# Mutating a minibinder against thioredoxin

The target is thioredoxin from Anoxynatronum.

Target sequence: MSLTEIHTMESLETVLQTEKRVLLYIGDADCAVCRSTKPRIQTMMKSYPLWAGVEASAQKTPDIAGQYLVFSIPAVLMFVEGKEIFRSARFLDFQQIQQVFQRQMMQEE

Starting binder sequence: NILNYSEEIIELIRRIIRYEQFFHENIPDPHEIDEEFYAALAQASPEEQVEMLKKQLEKDEEIYEKYQQ

Structure prediction before any mutation:
Amino acid sequence: MSLTEIHTMESLETVLQTEKRVLLYIGDADCAVCRSTKPRIQTMMKSYPLWAGVEASAQKTPDIAGQYLVFSIPAVLMFVEGKEIFRSARFLDFQQIQQVFQRQMMQEE
Amino acid sequence: NILNYSEEIIELIRRIIRYEQFFHENIPDPHEIDEEFYAALAQASPEEQVEMLKKQLEKDEEIYEKYQQ
């Protein structure tokens, strides 16, 4: 249910190498928008159990944010086989995030 | 890696994120750092990346100061 916390670039790279489908949420505890958007992402992901969910703190791991060119939080990045296929930042587009989940599920059939 | 991870670059990134978070939470203008900046940053040398991040930080500082007025 919760997103797995990632604290280093090495850990993130390992997840991207070992999990076929990864959603990365980048945010922070002192971010008011993050407090409402993270639970929505967690709830949405309950319908897509093939996706691994991870989170990183932009303040504690700015190298992760920088590596993926994320300078506005909250951010959601979605990866398939280690390749970024979608992102949404600042004003998360939950409709498009849902559509990505649905398209990837249909393509796997 | 897209960015070189010098202590200077990491600190610049942290400061930009703090400003962008403040703008997102407090300013009704939907300003975002555009895709052209991200693409240029990915293509830049380490020295150019520092300069680009400094210019972005200066821009954010100007926005912040204007908002405080």
């Amino acid at each position: 249910m919760s997103l797995t916390e990632i604290h280093t670039m090495e850990s993130l790279e390992t997840v991207l190498q070992t999990e076929k489908r990864v959603l990365l949420y980048i945010g922070d505890a002192d971010c008011a928008v993050c407090r409402s958007t993270k639970p929505r992402i967690q709830t949405m992901m309950k319908s897509y159990p093939l996706w691994a969910g991870v989170e990183a703190s932009a303040q504690k791991t700015p190298d992760i944010a920088g590596q993926y060119l994320v300078f506005s939080i909250p951010a959601v990045l979605m990866f398939v086989e280690g390749k970024e296929i979608f992102r949404s930042a600042r004003f998360l587009d939950f409709q498009q995030i849902q559509q990505v989940f649905q398209r990837q599920m249909m393509q796997e059939e | 890696n897209i960015l070189n991870y010098s202590e200077e670059i990491i600190e610049l990134i942290r400061r930009i994120i703090r400003y962008e978070q403040f703008f997102h939470e407090n300013i009704p203008d939907p300003h975002e750092i555009d895709e052209e900046f991200y693409a240029a940053l990915a293509q830049a040398s380490p020295e150019e990346q520092v300069e680009m991040l400094k210019k972005q930080l200066e821009k954010d500082e100007e926005i912040y100061e204007k908002y405080q007025q």

All structures and outcomes described here are computed predictions, plausible but untested by experiment.

## N1Y, L3F and I17Q

What happens when the starting binder, the first template, takes N1Y and L3F in its opening loop and I17Q in helix 1?

Result: The mutations are predicted to destabilize the complex. The original residues touch target Q67 (N1), G66 (L3), and A58 and F71 (I17). The mutant cannot be placed reliably, and no single mutation can be blamed.

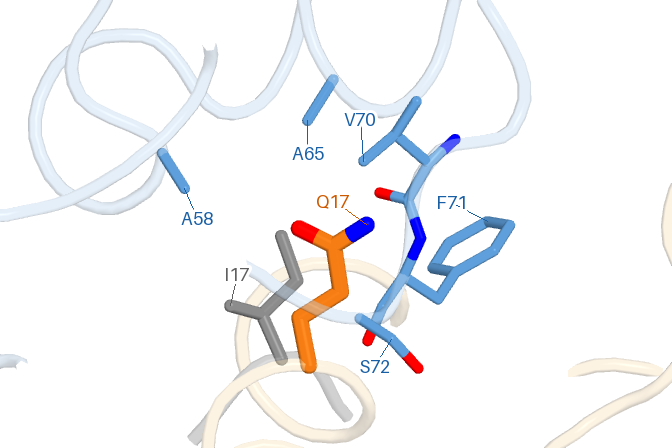
I17Q overlaid on the template's pose near target A58 and F71, with the old side chain gray, the new one orange and target residues blue. Throughout, dashed lines are the polar contacts of just the one model drawn; only those that persist from model to model count as bonds in the text.

## I10T

Does a smaller, polar side chain in helix 1, I10T, make a difference?

Result: Predicted stability is about the same, so the template stays. Threonine rests against target P62 as isoleucine does, though binder Q21 loses contact with target I73.

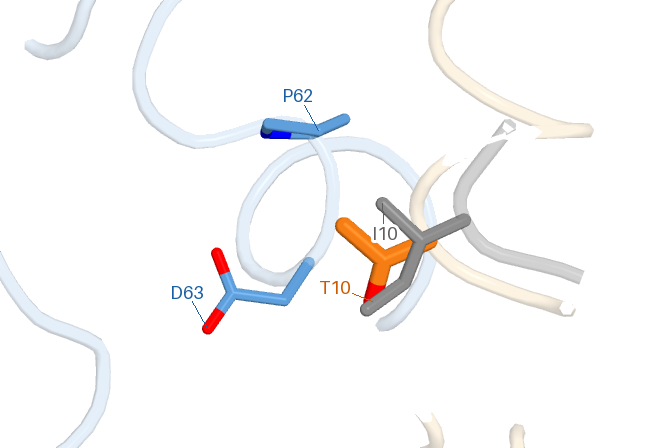
I10T beside target P62 and D63.

## F37L

What does F37L do in helix 2?

Result: It has little predicted effect and is not kept. Leucine meets target F71, where phenylalanine has no consistent target contact, and binder I17 reaches target I73. These additions bring no evident benefit.

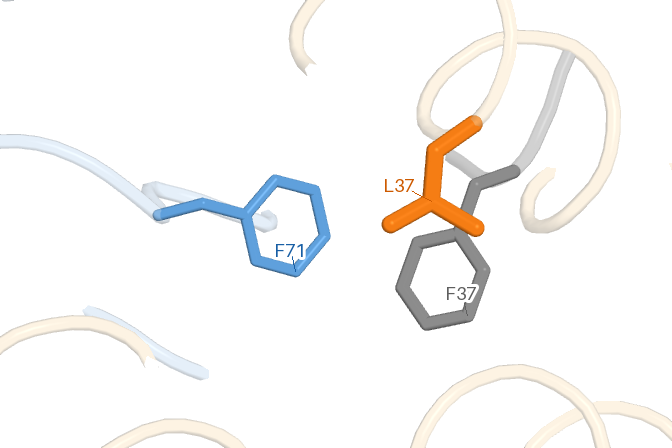
F37L beside target F71.

## I13V

How does trimming a helix 1 side chain with I13V affect the complex?

Result: Modelled stability hardly changes, and I13 stays. Valine gives up target G66 but still touches target F71, which may be the more important partner.

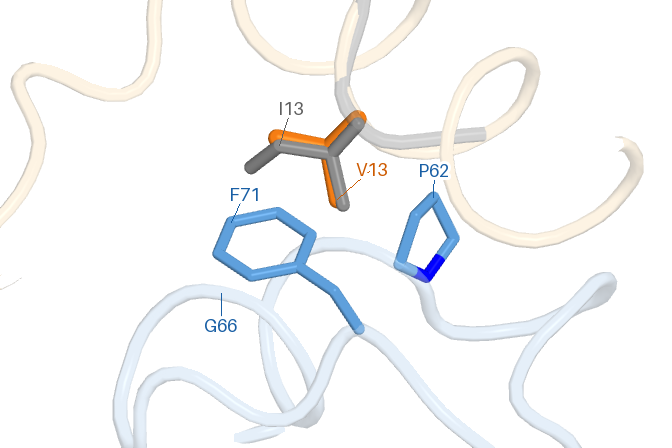
I13V with target P62, G66 and F71.

## E25L

What if E25L replaces a charge in helix 1 with a hydrophobic group?

Result: This is predicted to destabilize the complex. Binder E25 hydrogen-bonds to the backbone of target A32, which a leucine side chain cannot do. That may explain the loss, although the mutant's placement is uncertain.

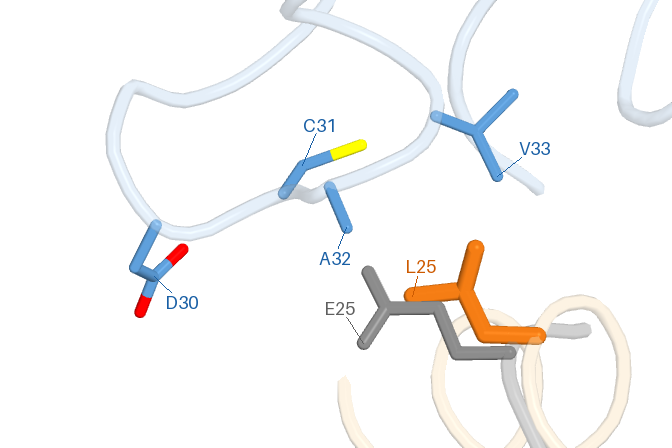
E25L overlaid on the template's pose near target C31, A32 and V33.

## I17Y

How does an aromatic ring in helix 1, I17Y, fare?

Result: Tyrosine is predicted to destabilize the complex. Binder I17 lies against target A58 and F71, while the mutant has no dependable pose. The earlier mutant containing I17Q also fares worse, consistent with a site suited to a compact, nonpolar side chain.

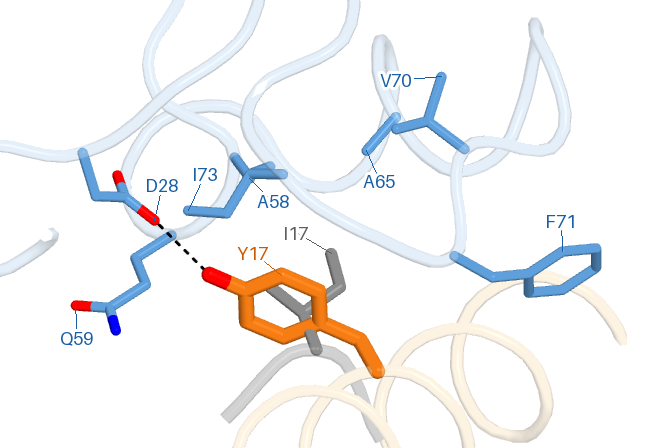
I17Y among target A58, V70, F71 and I73.

## E25R

What follows from reversing a helix 1 charge with E25R?

Result: The reversal is predicted to destabilize the complex, and the mutant's position is unresolved. Neither arginine nor leucine can accept a hydrogen bond as glutamate does, so both may forfeit the link to the target's A32 backbone.

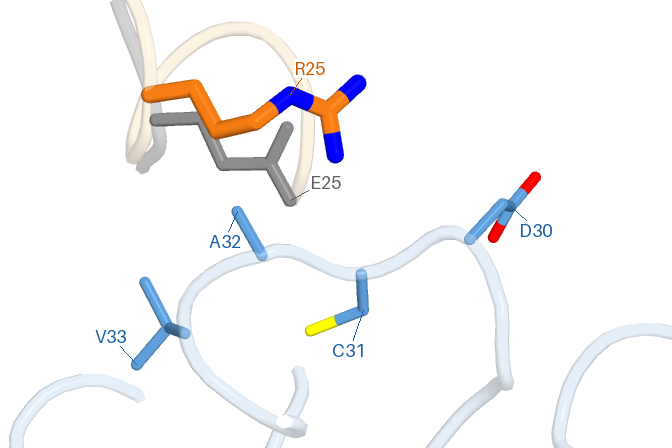
E25R overlaid on the template's pose near target C31, A32 and V33.

## E20D

Does it matter if E20D shortens an acidic side chain in helix 1?

Result: E20D is predicted to stabilize the complex, and this mutant becomes the template. Glutamate only grazes target F71, S72 and R90. Aspartate sits against S72, hydrogen-bonds to it and forms a salt bridge with R90. With the charge unchanged, the gain probably comes from better placement of the carboxylate.

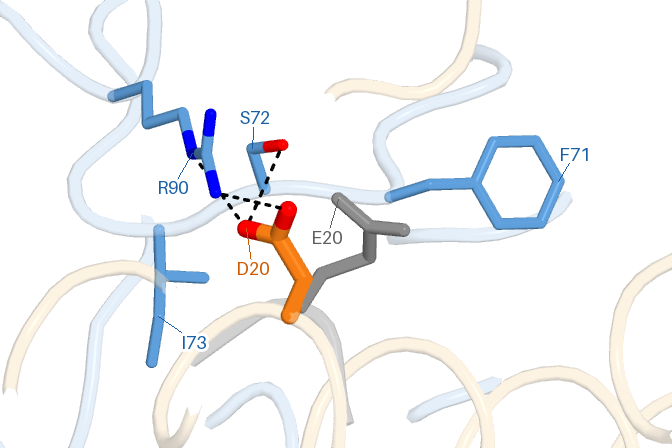
E20D with target F71, S72 and R90.

## I16Y

What is the effect of enlarging a helix 1 residue with I16Y?

Result: The mutation is predicted to destabilize the complex. Binder I16 leans on target F71. Tyrosine may crowd that ring, but without a trustworthy pose this remains a guess.

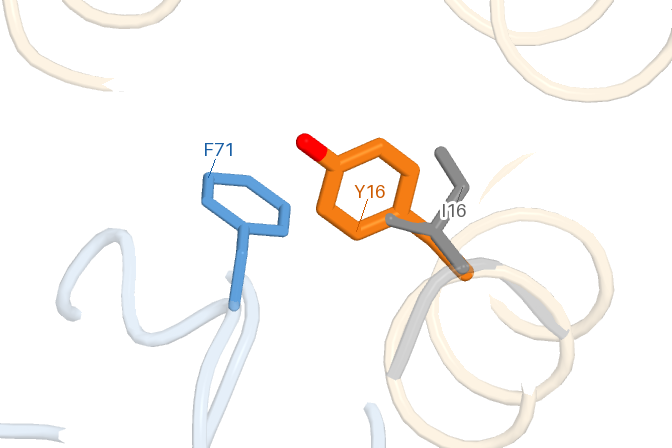
I16Y beside target F71.

## R14K

What happens when R14K exchanges one positive residue for another in helix 1?

Result: The exchange is predicted to be roughly neutral and is not adopted. Lysine retains the contact with target P62 and the hydrogen bond from its own backbone to target Q59. It loses arginine's packing against Q59 and the bond to that residue's backbone.

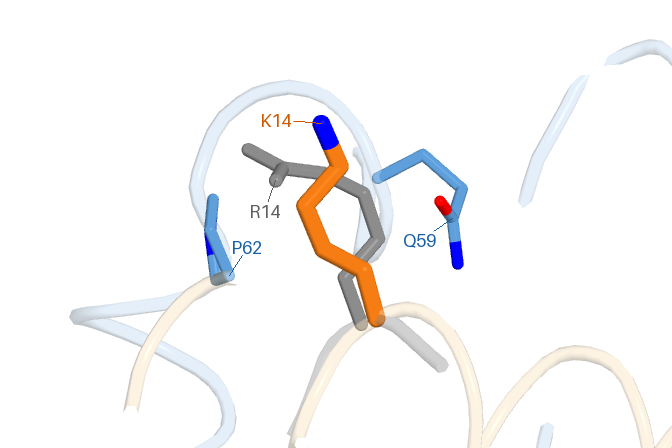
R14K beside target Q59 and P62.

## R14M

And if R14M removes that charge?

Result: Methionine is predicted to destabilize the complex. It touches target A58 and P62, but the hydrogen bonding to target Q59 disappears. Binder I17 also leaves A58 and binder R18 leaves Q59, while they gain a contact with target V70 and a salt bridge to target D28, respectively. The comparison with lysine suggests that some hold on Q59, or the charge itself, matters.

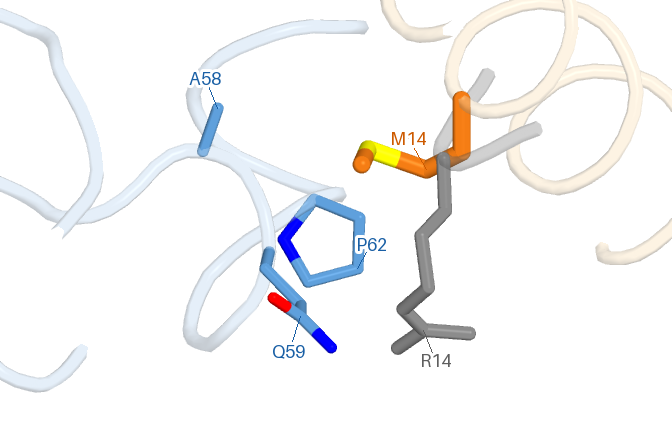
R14M with target A58, Q59 and P62.

## S6Q, I33P and F37L

What comes of combining S6Q in helix 1, I33P in the following loop and F37L in helix 2?

Result: Together they are predicted to stabilize the complex greatly, and all three enter the template. Binder S6 and F37 have no consistent target contacts, whereas Q6 brushes target Q67 and L37 meets target F71. Binder position 33 trades its F71 contact for a light touch on target R90.

Elsewhere, binder I13 gains target A65 and L69, and binder D34 gains F71, while binder I16 loses F71 and binder R14 loses its hydrogen bonds to target Q59. Broad repacking may explain the gain. No mutation earns sole credit, and F37L alone is neutral in the starting binder.

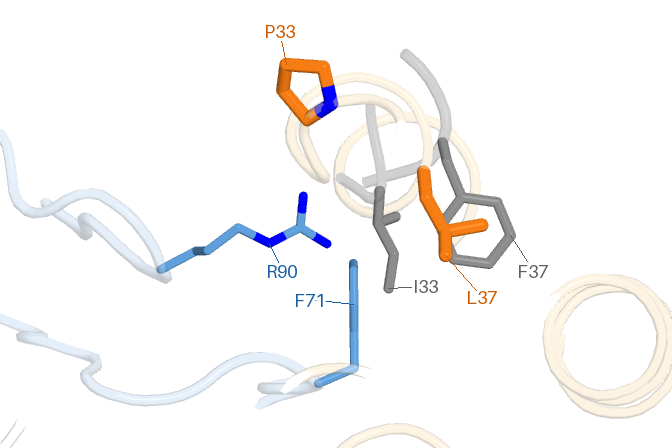
I33P and F37L near target F71 and R90, with the old binder overlaid on the new pose.

## R18Q, P33Q and Y38E

How does the template respond to R18Q in helix 1, P33Q in the loop and Y38E in helix 2?

Result: This combination is predicted to destabilize the complex. Binder Q18 gains a hydrogen bond to target Q59 but lacks arginine's salt bridge to target D30, and binder Q33 loses the faint contact with target R90. Binder E38 keeps target F71 but loses tyrosine's contacts with target L69 and R87, including a hydrogen bond to R87. Any of these losses could contribute.

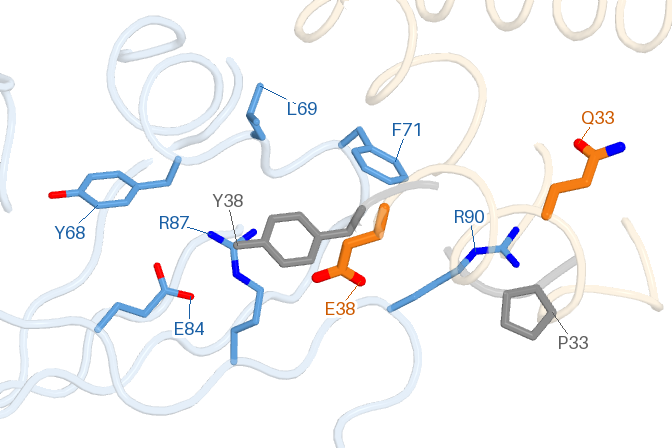
Y38E and P33Q with target L69, F71, R87 and R90.

## Q21D

What if Q21D turns a helix 1 amide into a shorter acid?

Result: Q21D is predicted to destabilize the complex severely. Glutamine hydrogen-bonds to the side chain and backbone of target D30 and touches target C31. Aspartate instead puts a negative charge beside D30, probably repelling it. Binder E25 also loses its bond to target A32, and a new bond from binder H24 to target R90 does not appear to compensate.

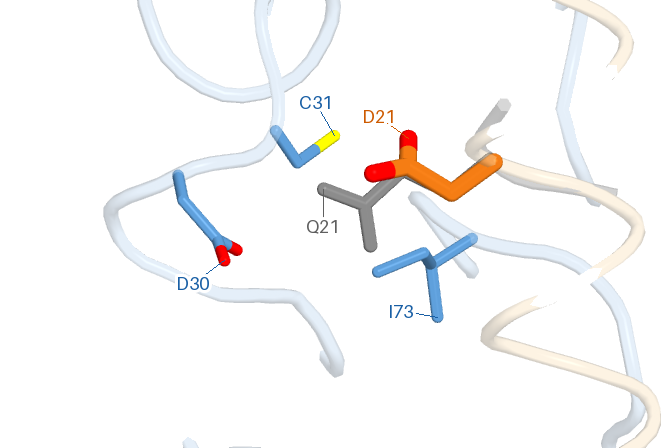
Q21D with target D30, C31 and I73.

## E32D

Does shortening a loop acid with E32D change anything?

Result: The complex is predicted to be about as stable as before, so E32 stays. Aspartate makes fuller contact with target R90, but binder Y38 loses its hydrogen bond to target R87. The two effects may cancel.

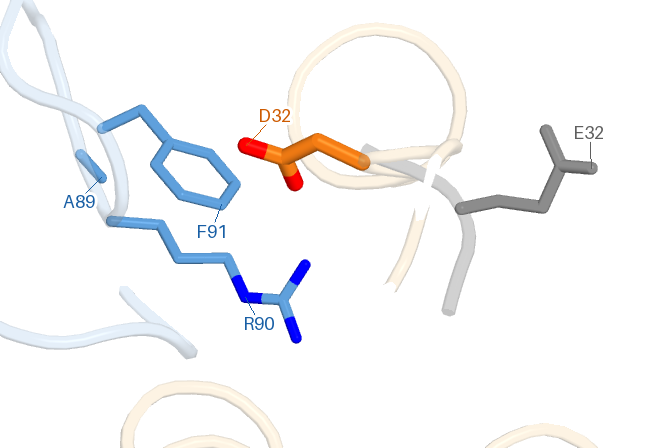
E32D near target A89, R90 and F91.

## I10T in the current template

What does I10T do in helix 1 alongside S6Q, E20D, I33P and F37L?

Result: Here it is predicted to stabilize the complex, and it is kept. Threonine stays against target P62 and gives up target D63, while binder Q6 gains a hydrogen bond to the backbone of target G66. The starting binder has serine at position 6, which may explain why I10T is neutral there.

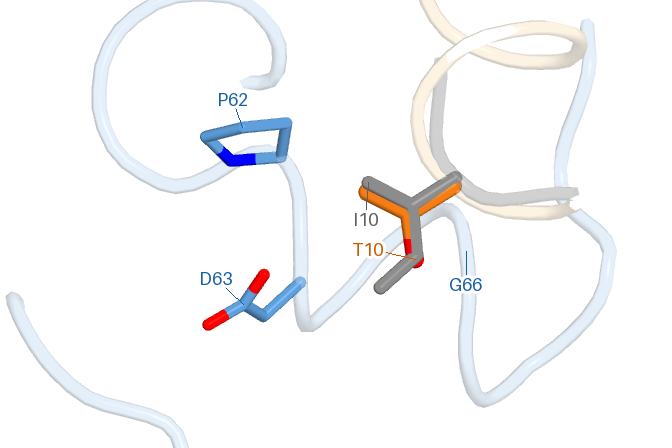
I10T with target P62, D63 and G66.

## What does this target want from a binder?

The best design carries S6Q, I10T, E20D, I33P and F37L, which together are predicted to stabilize the complex greatly relative to the start.

Final binder sequence: NILNYQEEITELIRRIIRYDQFFHENIPDPHEPDEELYAALAQASPEEQVEMLKKQLEKDEEIYEKYQQ

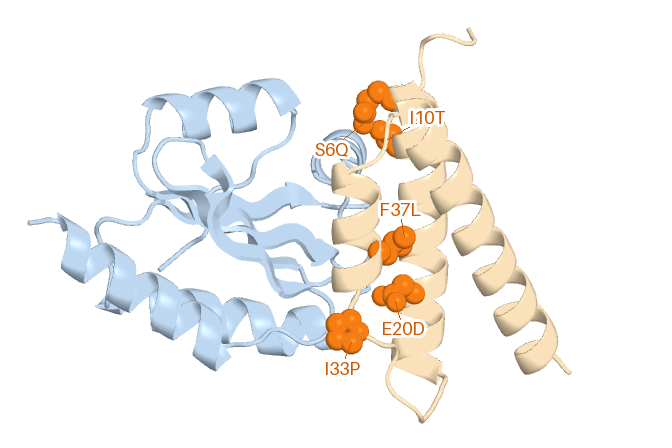
The final complex, with the target pale blue, the binder pale orange and side chains that differ from the start as orange spheres.

The predictions favor a largely hydrophobic cradle around target F71, built from binder I13, I16, I17, L37, Y38 and L41. Isoleucine suits positions 16 and 17, valine is tolerated at 13, and tyrosine at 38 also reaches target L69 and R87.

Around this core, they favor well-placed polar groups: a short acid at binder position 20 for target S72 and R90, a neutral amide at 21 for target D30, and arginine or lysine at 14 near target P62. Glutamate is preferred at binder position 25, although its bond to target A32 is not evident in the final model. Binder H24 and H31 also engage target R90 but are untested. Binder Q6, P33 and L37 are favored as a group, and T10 helps in the template that contains them.

The predictions argue most strongly against aspartate at binder position 21. They also disfavor tyrosine at 16 or 17, methionine at 14, and leucine or arginine at 25.